# Side chains at a nanobody interface with Q9YBD5

An aspartate sits on a helix near the end of the target's chain, among other acidic residues and beside a leucine. Proline-bearing loops, a strand and several basic side chains fill out this site on the protein with UniProt accession Q9YBD5.

Target sequence: MEGEGLLVRKIRSGVVIDHIPPGRAFTMLKALGLLPPRGYRWRIAVVINAESSKLGRKDILKIEGYKPRQRDLEVLGIIAPGATFNVIEDYKVVEKVKLKLPEESQGVLRCPNPTCITRKEREKAVSKMVLVSQDPPAYRCVYCGTTVMGDEIHDLISP

Starting nanobody: EVQLVESGGGVVQPGGSLRLSCAASGFFFSQQAMSWVRQAPGKGPEWVSSIHSQTGRTQYADSVKGRFTISRDNSKNTLYLQMNSLRPEDTALYYCAKDFYSWEKHDWSSQGTLVTVSS

Predicted complex (target, then binder):
């Protein structure tokens, strides 16, 4: 029923994310806090490994009733730059955003260095990571200079 | 339901070795960075080691570097900690955690496995 692109039901309101690189739909759900147990309060449709004229293959997410925060767009841009984020109201696309790697991330990407000042609870320092490469994606901590790249970046998104 | 069940603790003499295991269920283990945390009696939590979800690259606390090895087997949904050259200060309750950063106890295993290093 909800297989590989065969179930095409328009949502009245919420979000549709299209052109997701294959294999990243679940990473997005995890990073947004939408996986079980918490995620079951949302009506979510996931299409895995659909055909895409743009990418060859893609994942698609439809999240009914979801109202994204500014932080959510940053998180999604880190995971799937180039994907298309659609805001739906009254069954129509009212806003379309192409996701991109943020030039900097404050409080969203954590530094992987265990001795970084941003990991010391007493200091209350907020992480700040700066984009230093688009391909492969790479971020550098402004405090200690530690660099993280590729899919390891996804492990550092703050819950 | 997320479950983390650790095992492999025990009593060992200084210089000895132990291998801890953490069996995971209820989430996509292969997509999740994991860590080990320990807590000695009367002390706060101490991060021990972390491992990335995709690359398997590792990080260690200075106090254990060169002696402990974190690893994972995604086909068995299991996280490991090989502890060599154990010292009395390694005595603690060891927990596995469902996060690269493990400062929040709600991400920890519930019981822990006790490691006691004494002569």
């Amino acid at each position: 029923m909800e297989g590989e692109g065969l179930l095409v039901r328009k949502i009245r309101s919420g979000v549709v994310i299209d052109h997701i690189p294959p294999g990243r739909a679940f990473t997005m759900l995890k990073a947004l806090g939408l996986l079980p147990p918490r995620g079951y309060r949302w009506r979510i449709a996931v299409v895995i490994n659909a055909e895409s004229s743009k990418l060859g293959r893609k994942d698609i997410l439809k999240i009914e009733g979801y109202k994204p925060r500014q932080r959510d767009l940053e998180v999604l841009g880190i995971i799937a730059p180039g994907a298309t984020f659609n805001v739906i109201e009254d069954y129509k696309v009212v806003e379309k955003v192409k996701l991109k790697l943020p030039e900097e991330s404050q409080g969203v990407l954590r530094c992987p260095n265990p001795t970084c000042i941003t990991r010391k609870e007493r200091e209350k320092a907020v992480s700040k990571m700066v984009l230093v490469s688009q391909d492969p994606p790479a971020y550098r901590c402004v405090y200690c200079g530690t660099t993280v790249m590729g899919d390891e970046i996804h492990d550092l998104i703050s819950p | 339901e997320v479950q983390l069940v650790e095992s492999g603790g025990g009593v060992v003499q200084p210089g000895g070795s132990l291998r801890l295991s953490c069996a995971a269920s209820g989430f996509f283990f292969s997509q999740q960075a994991m860590s080990w945390v320990r807590q000695a009696p009367g002390k706060g939590p101490e991060w021990v080691s972390s491992i990335h979800s995709q690359t398997g690259r590792t990080q260690y606390a200075d106090s254990v570097k060169g002696r402990f090895t974190i690893s994972r087997d995604n086909s068995k949904n299991t996280l490991y900690l090989q502890m060599n050259s154990l010292r009395p200060e390694d005595t603690a309750l060891y927990y596995c955690a469902k996060d690269f950063y493990s400062w929040e106890k709600h991400d920890w295993s519930s019981q822990g496995t006790l490691v006691t290093v004494s002569s």

Numbering runs sequentially along each chain, without an antibody scheme. All structures and binding changes here are computed, not measured. Each round compares a variant with the reference, the best design so far.

## The binder's loops

Is Phe28Tyr expected to increase the binder's affinity? No, a decrease is expected. The replacement adds a hydroxyl to a ring in the first binding loop. Neither this variant nor the starting design can be placed reliably on the target, so contacts offer no explanation.

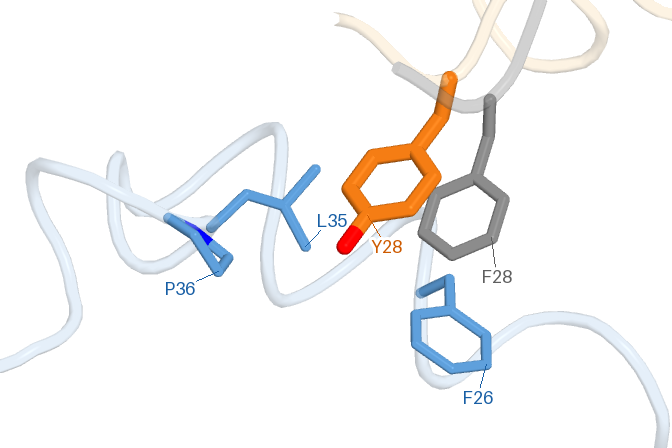
Phe28Tyr with target Phe26, Leu35 and Pro36, showing the old side chain in gray, the new one in orange and target residues in blue. Dashes in these pictures mark polar contacts in a single prediction; only those that persist from model to model count as bonds in the text.

Does Phe100His+Tyr101Val bind better or worse than the reference? Worse, by prediction. Two large aromatic side chains in the third loop become smaller ones, which may cost packing surface, although both poses are uncertain. The starting design remains the reference.

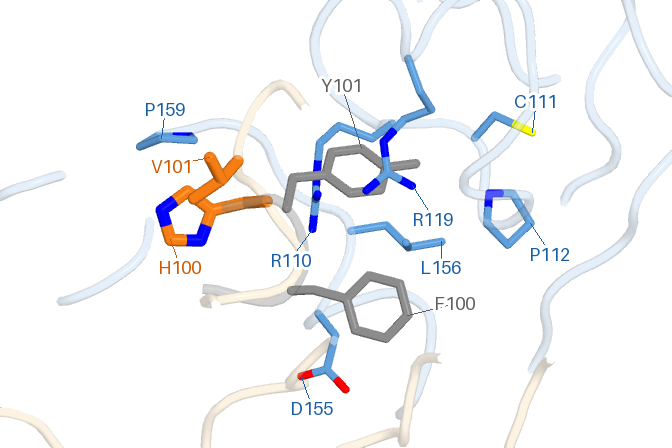
Phe100His+Tyr101Val with target residues including Arg110, Pro112, Arg119 and Leu156.

Does Phe28Tyr+His52Tyr make a better binder? Yes, it is predicted to, and both replacements carry forward. A well-defined pose appears, with binder Tyr28 against target Leu35 and Pro36, and binder Tyr52, in the second loop, against target Glu152 and Asp155. Since Phe28Tyr alone ranks worse, the gain points to Tyr52, whose larger ring plausibly covers the acidic helix better.

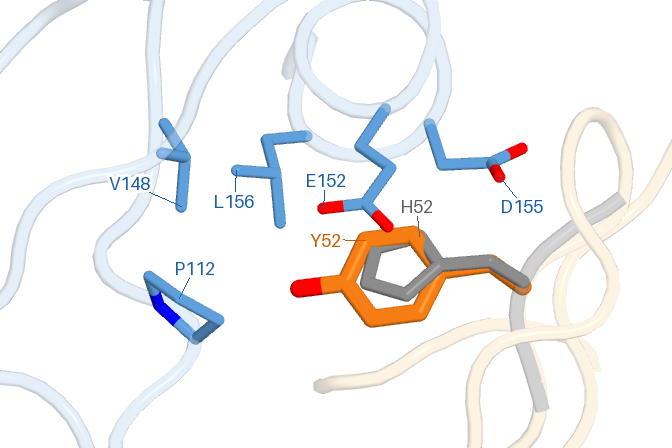
His52Tyr with target residues including Val148, Glu152 and Asp155.

## The acidic helix and the proline loop

Is Tyr52His+Glu104Asp expected to raise affinity? No, a large decrease is expected. Binder Glu104 has no consistent partner in the reference, whereas Tyr52 lies on the acidic helix. Losing the tyrosine is the likelier reason the pose becomes uncertain, though the two replacements are not separated.

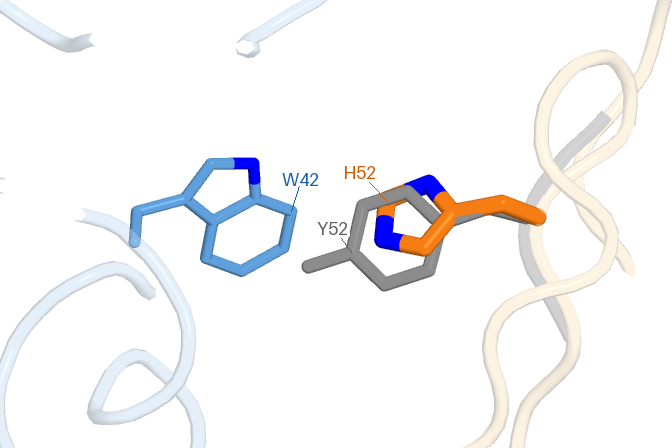
Tyr52His with target Trp42, the old binder laid onto the new pose.

Would a Gln59Phe variant bind better or worse? Far worse, the model predicts. Binder Gln59, just past the second loop, only grazes target Pro112, and with phenylalanine no dependable pose remains. A rigid, bulky ring may not fit there.

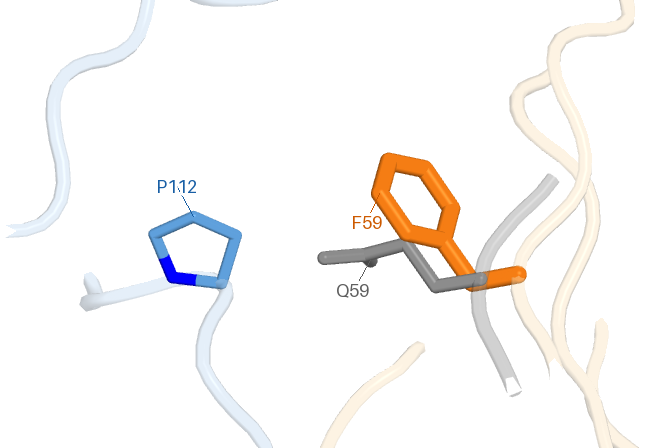
Gln59Phe with target Pro112.

Does Tyr52His+Ser53Ala improve the binder? No, predicted binding is much weaker, and the pose is unresolved. In the reference, binder Ser53 hydrogen-bonds to target Asp155 through both backbone and side chain. Alanine lacks the hydroxyl, but Tyr52 goes too, so the serine's own contribution is unknown.

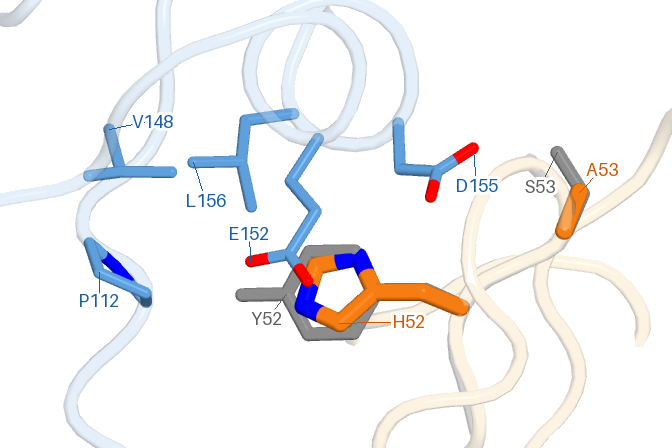
Tyr52His+Ser53Ala with target residues including Glu152, Asp155 and Leu156.

Is Gln59Met expected to increase affinity? Yes, an increase is expected, and Met59 joins the reference. Like glutamine, it merely brushes target Pro112, so the contacts do not explain the gain. A flexible, nonpolar chain might suit the proline better than either a polar amide or a stiff phenyl ring.

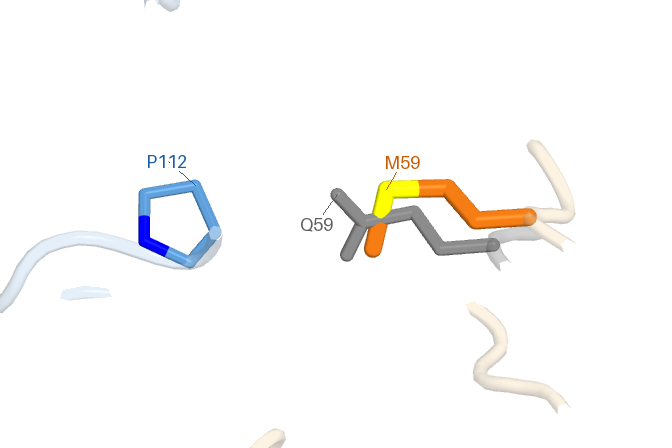
Gln59Met with target Pro112.

## The nonpolar patch and its charged neighbours

Does Phe100Ala+Trp103Val bind better or worse than the reference? Far worse; computed binding drops and the placement becomes unreliable. In the reference, binder Phe100 nestles against target Pro112, Asp155 and Leu156, while binder Trp103 rests on target Pro114 and Arg119. Alanine and valine are still nonpolar but probably too small to span those surfaces.

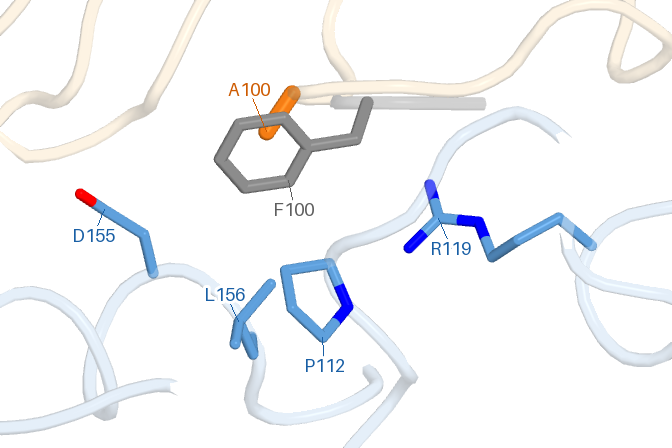
Phe100Ala with target Pro112, Arg119, Asp155 and Leu156.

Does Gln31Glu+Gln32Ala+Phe100Lys make a better binder? No, a far worse one is predicted, with no settled pose. Beforehand, binder Gln31 meets target Lys30 through packing and a backbone hydrogen bond, and binder Gln32 skims target Lys30 and Asp155. Lysine at 100 brings a charge where a ring lay against proline and leucine. That is a plausible cost, but any of the three replacements could contribute.

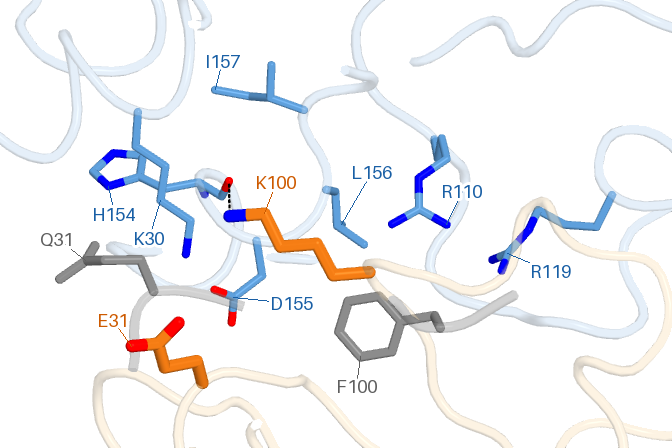
Gln31Glu+Phe100Lys with target residues including Lys30, Arg119, Asp155 and Leu156.

Is Gln32Glu+Gln54Arg+Thr55Ser expected to strengthen binding? Yes, a large increase is expected, and all three enter the reference. Binder Glu32 turns a glancing contact with target Lys30 into packing and a salt bridge. Arg54 keeps glutamine's contact with target Asp151 and adds a hydrogen bond to target Thr27, and its positive charge may suit the acidic helix. Ser55 retains threonine's packing and hydrogen bond with target Glu152.

Nearby, binder Tyr52 now reaches target Val148, and Met59 settles onto target Pro112. Binder Arg57 trades packing against target Glu152 for a hydrogen bond to the backbone of target Thr147. No single replacement can take the credit.

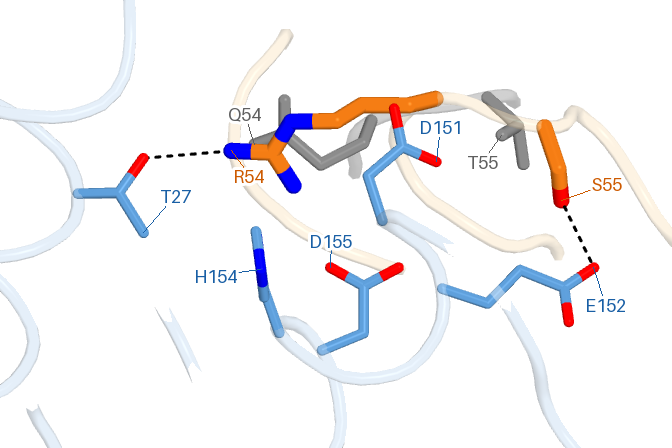
Gln54Arg+Thr55Ser with target residues including Thr27, Asp151 and Glu152.

Would Arg54Asn+Phe100Ser bind better or worse? Far worse in the prediction, which no longer places the binder with confidence. Asparagine is neutral and may be too short to reach target Thr27. Serine cannot supply the broad surface of binder Phe100, which in this reference also makes a backbone hydrogen bond with target Arg119. Either loss could matter.

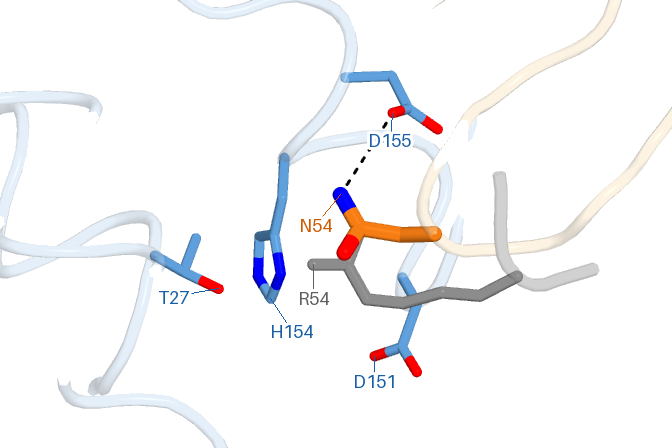
Arg54Asn with target Thr27, Asp151, His154 and Asp155.

## Around the rim of the site

Does Arg54Gln+Ser55Thr+Met59Gln improve the binder? No, modelled binding is far weaker. Position 55 keeps its contacts with target Glu152, and Gln54 still lies against target Asp151, but the bond to Thr27 disappears and position 59 loosens from target Pro112. Binder Ala33, Tyr52 and Arg57 lose contacts with target Asp155, Val148 and Thr147, respectively.

In exchange, Arg57 leans on target Glu152 again, and target Arg110 gains a salt bridge from binder Asp99 and a hydrogen bond from Tyr101. These apparently do not compensate. Glu32 is still present, so it cannot sustain the reference's standing by itself.

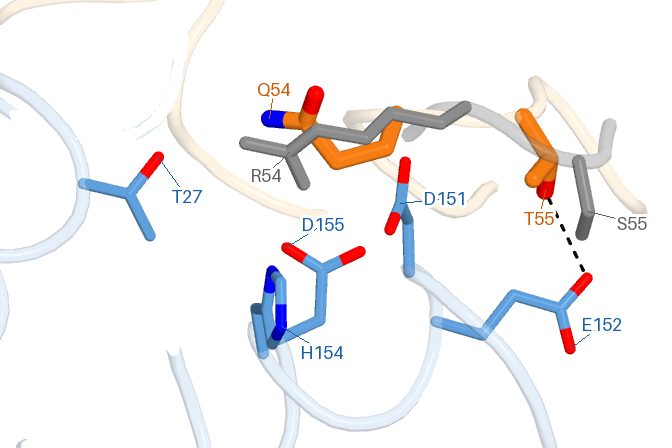
Arg54Gln+Ser55Thr with target residues including Thr27, Asp151 and Glu152.

Is Arg54Lys+Arg57Leu expected to increase affinity? No, a large decrease is expected, and the pose is in doubt. Binder Arg57 forms a salt bridge with target Glu152 and a hydrogen bond to the Thr147 backbone, and leucine's side chain can do neither. Lysine preserves the charge at 54 but may not reproduce arginine's bond to target Thr27.

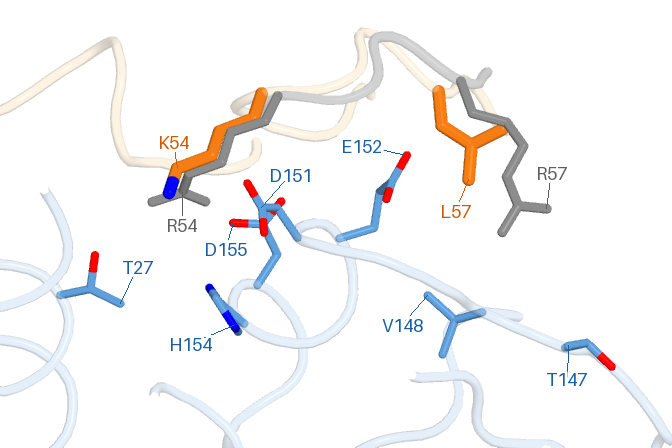
Arg54Lys+Arg57Leu with target residues including Thr27, Thr147, Asp151 and Glu152.

Does Gln31Tyr+Tyr101Phe bind better or worse than the reference? Slightly better, by prediction, and both replacements are kept. Binder Gln31 touches target Phe26 and makes a backbone hydrogen bond with Lys30, whereas Tyr31 lies against both. Binder Phe101 gives up tyrosine's hydrogen bond to the target Arg110 backbone but stays against Arg110, Arg119 and Leu156. Added packing may just outweigh the lost bonds, though neither replacement is tested alone.

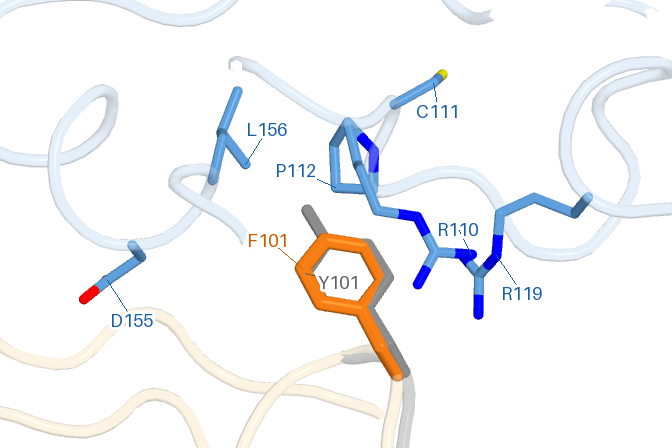
Tyr101Phe with target residues including Arg110, Arg119 and Leu156.

## The whole interface

This variant is the best of the series, with predicted binding far better than that of the starting design.

Final sequence: EVQLVESGGGVVQPGGSLRLSCAASGFYFSYEAMSWVRQAPGKGPEWVSSIYSRSGRTMYADSVKGRFTISRDNSKNTLYLQMNSLRPEDTALYYCAKDFFSWEKHDWSSQGTLVTVSS

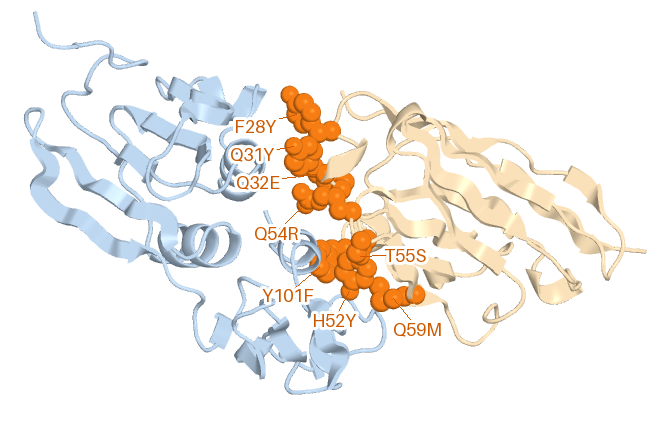
The final complex, with the target in pale blue, the binder in pale orange and side chains that differ from the start as orange spheres.

The predictions favor a binder that surrounds target Asp155 with aromatic rings and hydrogen-bond donors: Tyr52 along the acidic helix, Ser53 bonding to the aspartate, and Phe100 spanning target Pro112 and Leu156. Around them, they favor complementary charges, with binder Glu32 at target Lys30, Arg54 beside target Asp151, Arg57 at target Glu152 and Glu104 at target Arg119. A small hydroxyl side chain at 55, flexible methionine at 59 and rings at 28, 31 and 101 complete the modelled interface.

The predictions disfavor histidine at 52 and phenylalanine at 59. They also disfavor variants that put a small or polar residue at 100 or give up the second loop's arginines, although that evidence comes from combined replacements.